Biochemist: Our target is the Pseudomonas carbon storage regulator: MMILLDPGSGLAVNPQDISTMRIDQVQSYEGVVLLLQIRMRTGEQLTISGHRDRPVSLLHKQLLEAK

The starting antibody Fv, numbered sequentially along each chain, is: VH: EVQLVESGGGLVQPGGSLRLSCAASGFTVSKSRMNWVRQAPGKGLEWVGEILPIFASSTTHYAESVKGRFTISRDDSKNSLYLQMNSLKTEDTAVYYCARFPLLLLSPMTEEENKSPWGQGTTVTVSS VL: DIVMTQTPLSLSVTPGQPASISCKSSQSLLLSDGRNILNWVLQKPGQSPQRLIYEASKRDSGVPDRFSGSGSGTDFTLKISRVEAEDVGVYYCMQTLRLPTFGQGTKLEIK

Co-folded model of the target and the binder:
């Protein structure tokens, strides 16, 4: 039921408690960075950046599929 | 309410050190593009340096005139930005402002994400 | 670094007259999505700087509509349709596409 958002900190959420999600694109000096923006039903905002081993697009898909 | 408040300015001798602080409220410093900008008496605005958000590895950049002498850091638990100034010179005399510049989002920004506050400034005087 | 050049450096205007300030950048300020990452910042006497215009032409909240920005790429203009006494101060163009840089500033005075 819990999905790991950040391996380093161990942050995990129950996908049923997510209110909205979107992927933002940020222009940096070295290219475009993808961020997964998550709003929890509590109102808390979470921002997840990707890693080499798990891109933001994969995490986004996992959260959508885990009802 | 979005707000920035600088502190730590003062009088210091050439070769001395000083640490400036910038306390932020109403937004998260670690997710923001934060900057120091200075203004010498009677002169224009001069960018001093920046620290990028955590997602950009908190990378710092500096103006050539301060590189190697100034260090920007952040304390996420206090939501605060710092400028450590070492080997100060008389030409470092200025009012120092902290400021947030918006990220370059390629999707519509919220009103909050677009805000670009400046602090009121803190004065550093480097004089014998 | 992107060099920003403002003209004029000083401007004395009778109240009610228009004013125009030019800003030229040494490199294009176009972002990949077509926006120009050019800001106009005003510093009123004795105050800290505050942003007036972002993305070349968009007014910040609370900025009167007599202020308008225009231009693209490397050439930008700030216009004040009818100058008022409260408009005195120094106007800077600033780019934040790369490492931030400012123009020299244009001091606006009332004649």
């Amino acid at each position: 039921m819990m999905i790991l958002l950040d391996p380093g900190s161990g942050l995990a959420v129950n996908p049923q408690d997510i209110s909205t999600m979107r992927i933002d694109q940020v222009q940096s000096y070295e290219g475009v960075v993808l961020l997964l923006q998550i709003r929890m039903r509590t109102g808390e905002q979470l921002t997840i950046s990707g890693h080499r081993d798990r891109p933001v697009s994969l995490l986004h898909k996992q959260l959508l599929e885990a009802k | 309410e979005v707000q920035l408040v600088e502190s730590g300015g003062g009088l210091v001798q050439p070769g001395g050190s000083l640490r400036l602080s910038c306390a932020a409220s109403g937004f998260t410093v670690s997710k923001s593009r934060m900057n120091w900008v200075r203004q010498a008496p009677g002169k224009g605005l001069e960018w001093v340096g920046e620290i990028l958000p955590i997602f950009a590895s908190s990378t710092t950049h500096y103006a050539e005139s301060v590189k190697g002498r100034f260090t920007i850091s952040r304390d996420d638990s206090k939501n605060s930005l710092y400028l450590q100034m070492n080997s100060l010179k008389t030409e470092d005399t200025a009012v120092y402002y902290c400021a947030r510049f918006p990220l370059l989002l390629l999707s519509p920004m919220t009103e909050e994400e677009n805000k670009s506050p400046w602090g009121q400034g803190t004065t550093v005087t480097v004089s014998s | 670094d992107i060099v920003m050049t403002q003209t004029p450096l000083s401007l004395s205007v009778t109240p009610g007259q228009p004013a125009s300030i030019s800003c030229k950048s040494s490199q294009s300020l176009l972002l990949s999505d077509g926006r120009n990452i050019l800001n106009w910042v005003l510093q009123k006497p004795g105050q800290s700087p505050q942003r007036l215009i972002y993305e070349a032409s968009k007014r910040d909240s609370g900025v009167p509509d007599r202020f308008s920005g225009s231009g693209s790429g490397t050439d930008f203009t700030l216009k004040i349709s009818r100058v008022e006494a409260e408009d005195v101060g120094v106007y800077y163009c600033m780019q934040t596409l790369r490492l931030p840089t400012f123009g020299q500033g244009t001091k606006l005075e009332i004649k």

How does it sit?

Structural biologist: All structures and effects here are computed, with no experimental confirmation. In CDR-H3, heavy-chain Leu104 and Leu106 pair backbones with target strand residues Gln27 and Gln25. The target's loop residue Tyr29 nestles between both chains, while heavy-chain Phe55 in CDR-H2 covers target Val26, Val33 and Leu35.

Biochemist: With that as parent, what about heavy-chain Phe55 to Tyr plus light-chain Pro100 to Ala?

Structural biologist: Predicted affinity falls sharply. The mutant has no reliable placement. Tyrosine brings a hydroxyl to a greasy patch, and alanine may loosen CDR-L3 near target Tyr29; either could be responsible.

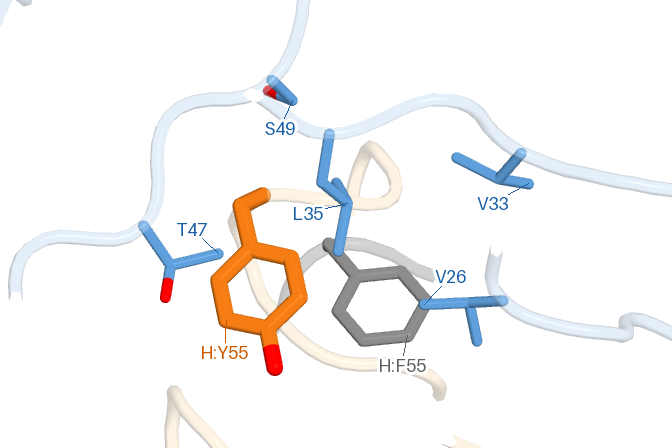
Heavy-chain Phe55 to Tyr, old side chain gray and new orange, with target Val26, Val33 and Leu35 in blue. In every panel, a dashed line is a polar contact in that particular model; the text goes by what most predictions agree on, which may be fewer bonds.

Biochemist: Light-chain Ser32 to Gln?

Structural biologist: It is predicted to be harmless, and the parent stays. This CDR-L1 serine grazes target Gln27; glutamine also reaches target Val32, but only brushes both.

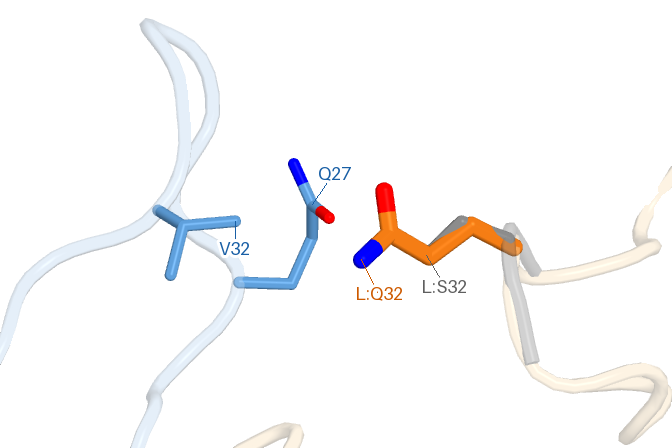
Light-chain Ser32 to Gln beside target Gln27 and Val32.

Biochemist: Heavy-chain Leu104 to Ile with light-chain Ser32 to Thr?

Structural biologist: A large predicted loss, with no dependable pose. Branching nearer the backbone might disturb leucine's fit against target Gln27, though the threonine cannot be excluded.

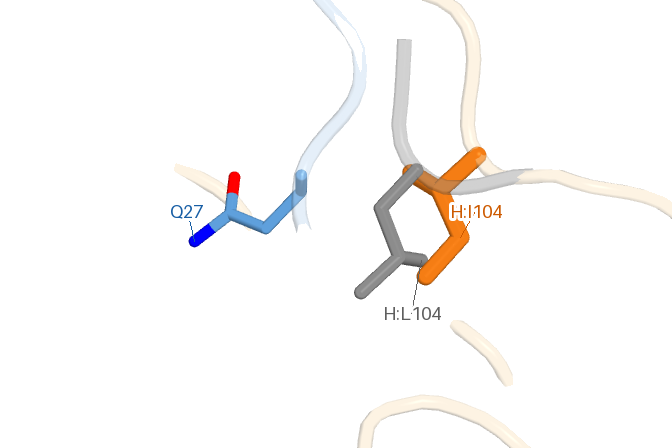
Heavy-chain Leu104 to Ile beside target Gln27.

Biochemist: Heavy-chain Leu52 to Trp?

Structural biologist: Predicted affinity rises, and this mutant becomes the parent. The CDR-H2 leucine makes no lasting contact, whereas tryptophan lies against target Ser28 and Tyr29, its broad ring probably filling a gap. Light-chain Leu99 gains a backbone hydrogen bond to that tyrosine and heavy-chain Leu103 meets target Val26, although heavy-chain Leu106 leaves target Val32.

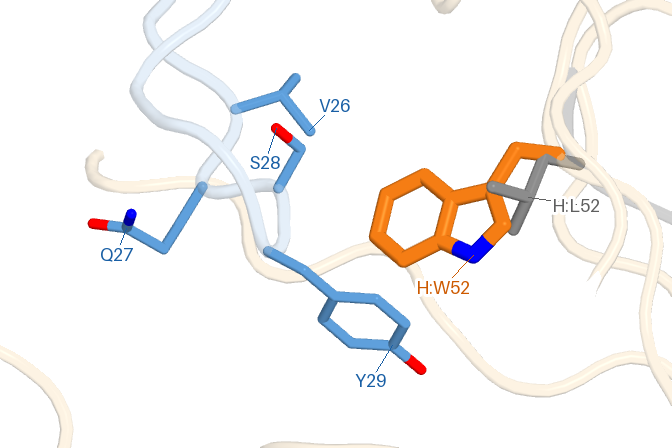
Heavy-chain Leu52 to Trp beside target Ser28 and Tyr29.

Biochemist: Heavy-chain Arg33 to Tyr and Leu104 to Gly?

Structural biologist: Together they are predicted to diminish binding greatly. No convincing pose emerges. Arginine's hydrogen bond to target Tyr29 and leucine's packing against target Gln27 are both removed, and glycine may slacken the paired backbone.

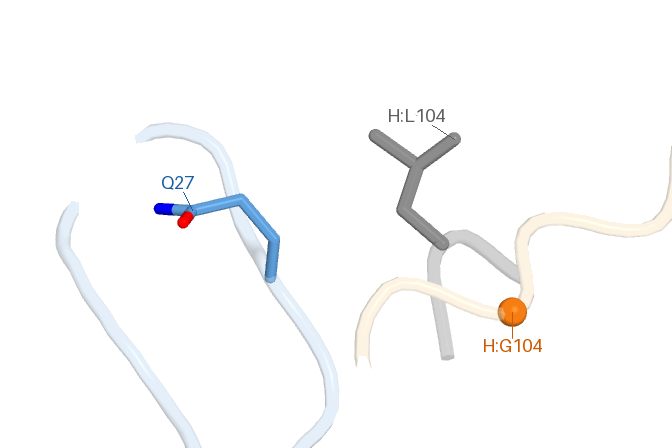
Heavy-chain Leu104 to Gly, overlaid on the parent's pose, beside target Gln27.

Biochemist: Heavy-chain Phe101 to Leu and Leu105 to Phe?

Structural biologist: Predicted affinity holds level, so neither is kept. Position 101 has no stable contact either way. Phe105 adds target Val26 to the existing Asp24 contact, but heavy-chain Leu104 loses its packing on target Gln27 and heavy-chain Ser107 its hydrogen bond to target Asp24, perhaps cancelling the benefit.

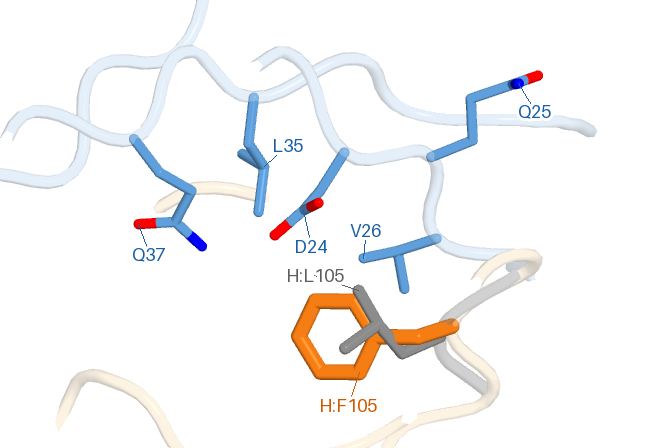
Heavy-chain Leu105 to Phe beside target Asp24 and Val26.

Biochemist: Heavy-chain Ser107 to Asn with light-chain Leu30 to Val?

Structural biologist: They are predicted to be harmless; the parent stands. Asparagine keeps the hydrogen bond to target Asp24, packs there and bonds to the target's Gln25 backbone, while light-chain position 30 stays disengaged. The contacts don't explain why nothing improves.

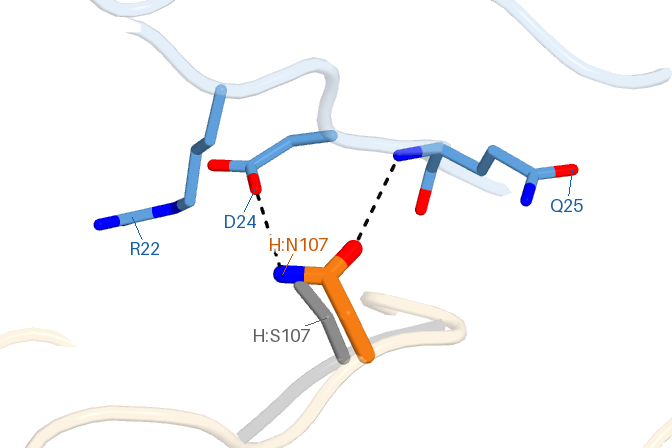
Heavy-chain Ser107 to Asn beside target Asp24 and Gln25.

Biochemist: Heavy-chain Ser107 to Tyr with light-chain Arg98 to Tyr?

Structural biologist: Predicted affinity falls steeply, leaving the placement uncertain. In the parent, the serine bonds to target Asp24 and the arginine lies against target Tyr29. A bulky ring might crowd either site.

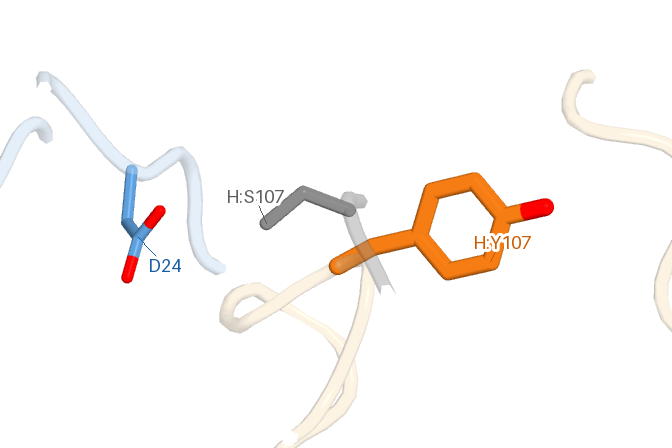
Heavy-chain Ser107 to Tyr, overlaid on the parent's pose, beside target Asp24.

Biochemist: Heavy-chain Phe55 to Glu?

Structural biologist: That swap is predicted to be harmful. Glutamate keeps target Leu35 but trades Val26 and Val33 for Thr47 and Ser49. A carboxylate presumably covers the hydrophobic patch poorly.

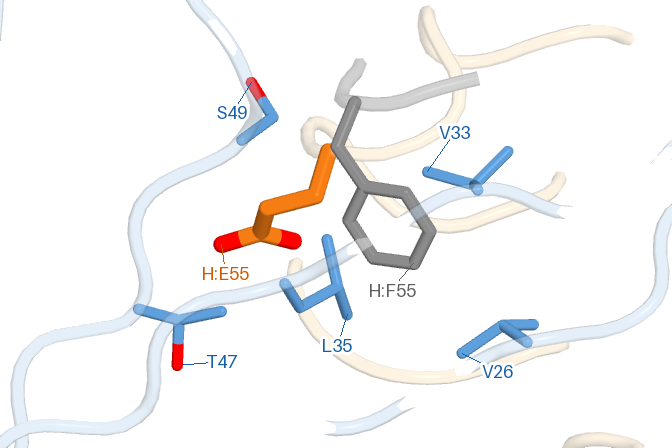
Heavy-chain Phe55 to Glu among target Val26, Val33, Leu35, Thr47 and Ser49.

Biochemist: And heavy-chain Phe55 to Ile?

Structural biologist: Also a predicted loss. Isoleucine touches target Leu35 and Ser49 but misses both valines, suggesting that hydrophobicity cannot replace the ring's reach and shape.

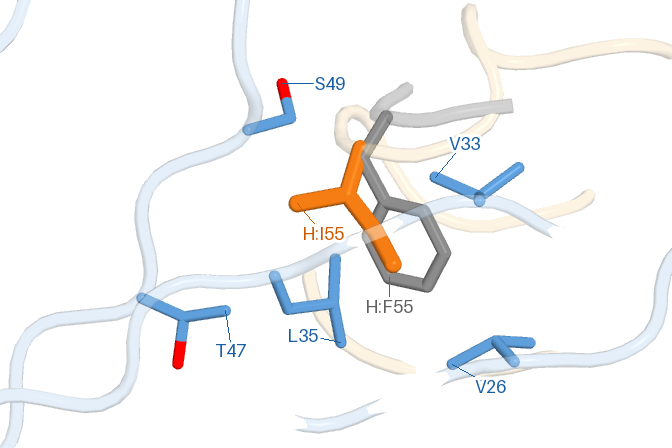
Heavy-chain Phe55 to Ile among target Val26, Val33, Leu35 and Ser49.

Biochemist: Light-chain Pro100 to Arg?

Structural biologist: It is predicted to be very harmful, and no trustworthy pose remains. Proline only skims target Tyr29, so its value may lie in shaping CDR-L3. That would also fit the earlier alanine mutant.

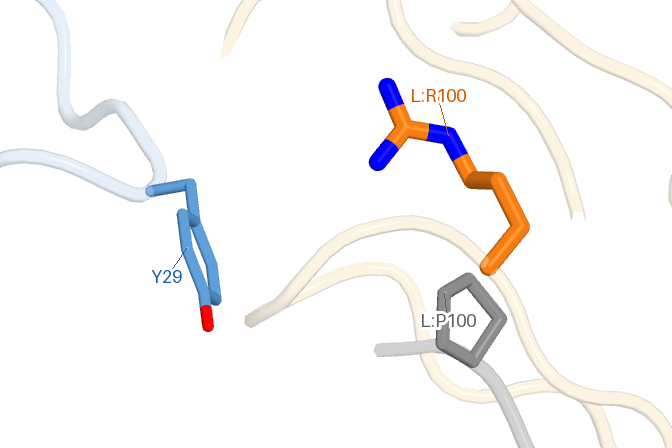
Light-chain Pro100 to Arg beside target Tyr29.

Biochemist: Heavy-chain Glu50 to Phe with light-chain Leu99 to Val?

Structural biologist: A severe predicted loss. Both original residues pack against and hydrogen-bond to target Tyr29; neither replacement holds a contact. The pose shifts, heavy-chain Arg33 loses its bond to that tyrosine, and light-chain Leu31 leaves target Gln27. The tyrosine's pocket appears to anchor the complex.

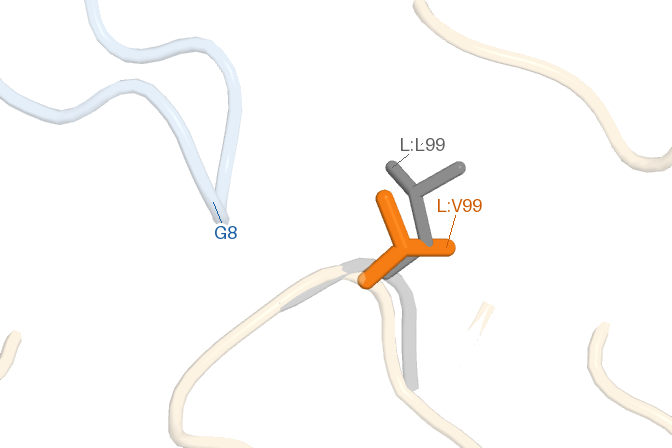
Light-chain Leu99 to Val, with the parent overlaid on the new pose and target Gly8 shown.

Biochemist: Heavy-chain Leu104 to His and Leu105 to Thr?

Structural biologist: Predicted affinity falls. His104 preserves the backbone bond with target Gln27 but not the packing, Thr105 still touches target Asp24, and heavy-chain Phe55 loses target Val33. Backbone pairing seems to need side-chain support.

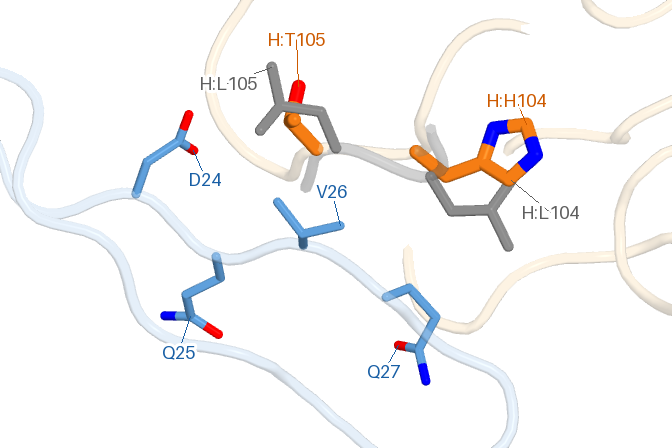
Heavy-chain Leu104 to His and Leu105 to Thr along target Asp24 through Gln27.

Biochemist: Heavy-chain Leu105 to Val and Ser107 to Arg?

Structural biologist: The pair is predicted to boost binding, and both join the parent. Valine maintains the packing on target Asp24, while arginine replaces serine's hydrogen bond there with a salt bridge. That attraction plausibly outweighs repulsion from nearby target Arg22, though neither swap is assessed alone.

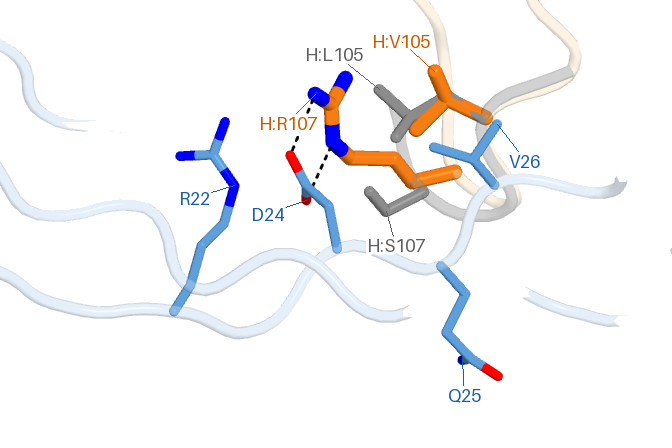
Heavy-chain Leu105 to Val and Ser107 to Arg beside target Arg22 and Asp24.

Biochemist: Heavy-chain Lys31 to Arg and Ala56 to Leu?

Structural biologist: A predicted gain, making this mutant the parent. Neither old residue has a persistent contact at this stage. Arg31, in CDR-H1, rests on target Gln45 and hydrogen-bonds to Thr47, while Leu56 in CDR-H2 reaches target Val33; added reach may help at either position. Heavy-chain Phe55 exchanges target Val26 for Thr47 and a backbone bond to Ser49. Heavy-chain Leu106 regains target Val32, though light-chain Leu99 loses its backbone bond.

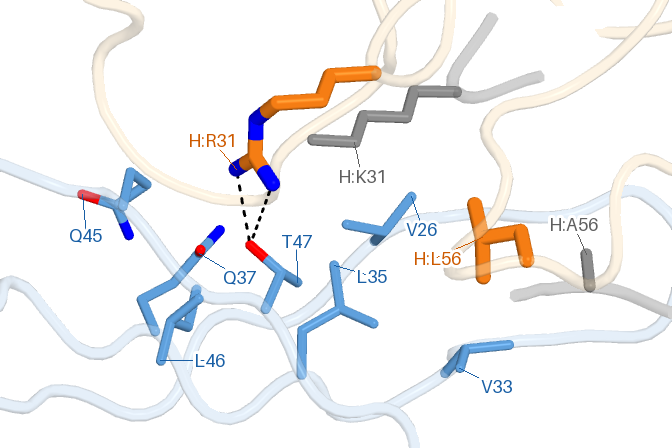
Heavy-chain Lys31 to Arg and Ala56 to Leu beside target Val33, Gln45 and Thr47.

Biochemist: Heavy-chain Phe55 to His with light-chain Leu31 to His?

Structural biologist: Predicted affinity is essentially unchanged, and the parent stays. Heavy-chain His55 still covers target Leu35 and Thr47, consistent with a flat ring suiting this spot, while heavy-chain Leu56 picks up target Val26. Light-chain His31 retains the packing on target Gln27 and adds a hydrogen bond.

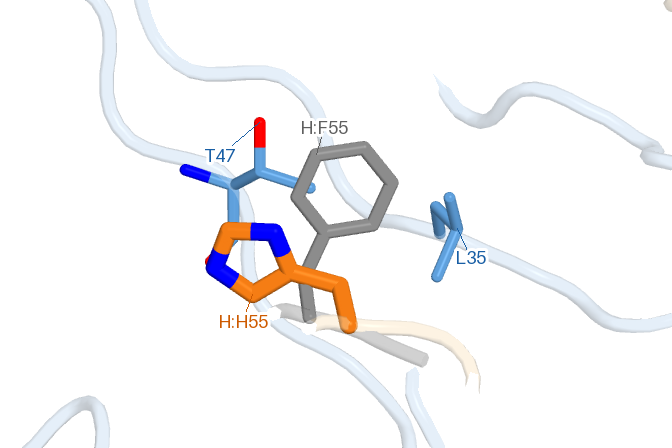
Heavy-chain Phe55 to His beside target Leu35 and Thr47.

Biochemist: Heavy-chain Val105 to Glu with light-chain Arg98 to His?

Structural biologist: They are predicted to diminish binding drastically, with no settled pose. Glutamate would put negative charge where valine meets target Asp24, and histidine may not reproduce arginine's packing and hydrogen bonds at target Tyr29.

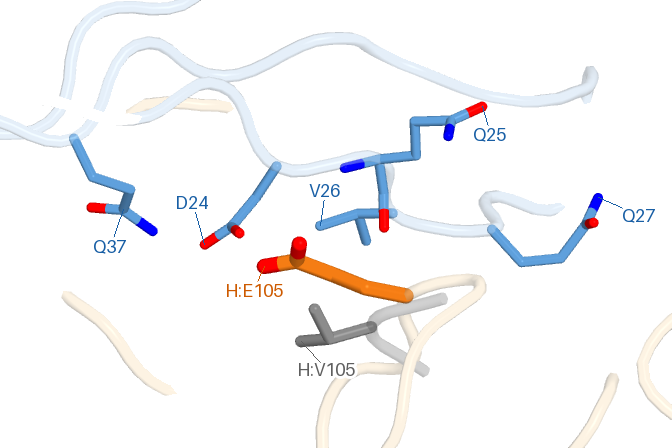
Heavy-chain Val105 to Glu, overlaid on the parent's pose, beside target Asp24 and Val26.

Biochemist: Heavy-chain Leu56 to Phe and Arg107 to Glu?

Structural biologist: Predicted affinity falls. Phe56 spreads from target Val33 onto Val26 and Leu35, and Glu107 hydrogen-bonds to target Gln25. However, the salt bridge with target Asp24 gives way to like charges, which probably costs more than those contacts return.

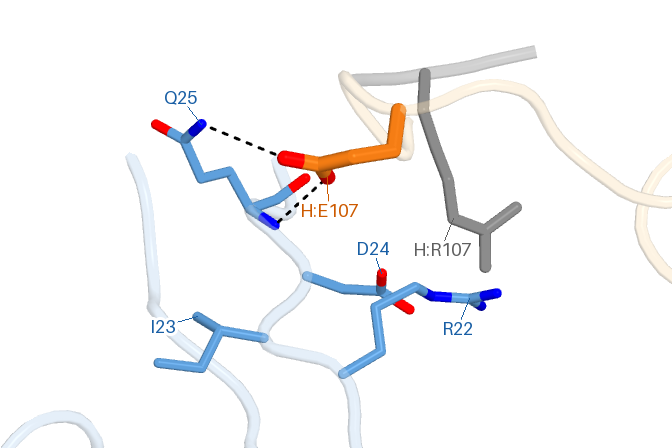
Heavy-chain Arg107 to Glu beside target Arg22, Asp24 and Gln25.

Biochemist: Which design ranks highest overall?

Structural biologist: The one carrying heavy-chain Arg31, Trp52, Leu56, Val105 and Arg107, a large predicted gain over the start: VH: EVQLVESGGGLVQPGGSLRLSCAASGFTVSRSRMNWVRQAPGKGLEWVGEIWPIFLSSTTHYAESVKGRFTISRDDSKNSLYLQMNSLKTEDTAVYYCARFPLLVLRPMTEEENKSPWGQGTTVTVSS VL: DIVMTQTPLSLSVTPGQPASISCKSSQSLLLSDGRNILNWVLQKPGQSPQRLIYEASKRDSGVPDRFSGSGSGTDFTLKISRVEAEDVGVYYCMQTLRLPTFGQGTKLEIK

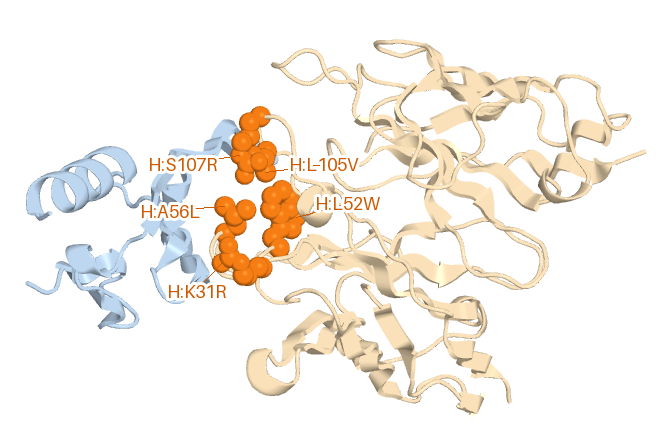
The final complex, target pale blue and binder pale orange, with side chains differing from the start as orange spheres.

Biochemist: What does this target want from a binder?

Structural biologist: The predictions favor enclosing target Tyr29, with hydrogen bonds from heavy-chain Arg33 and Glu50, a broad aromatic at heavy-chain 52, and light-chain Arg98 and Leu99 backed by Pro100. They favor strand pairing through heavy-chain Leu104 and Leu106, with a nonpolar residue at 105 and a positive one at 107 facing target Asp24. Across the neighboring strands, they prefer a ring at heavy-chain 55, accompanied by Leu56 and Arg31. They disfavor acidic side chains near target Asp24, losing that ring, and disturbing either heavy-chain Leu104 or the tyrosine's pocket.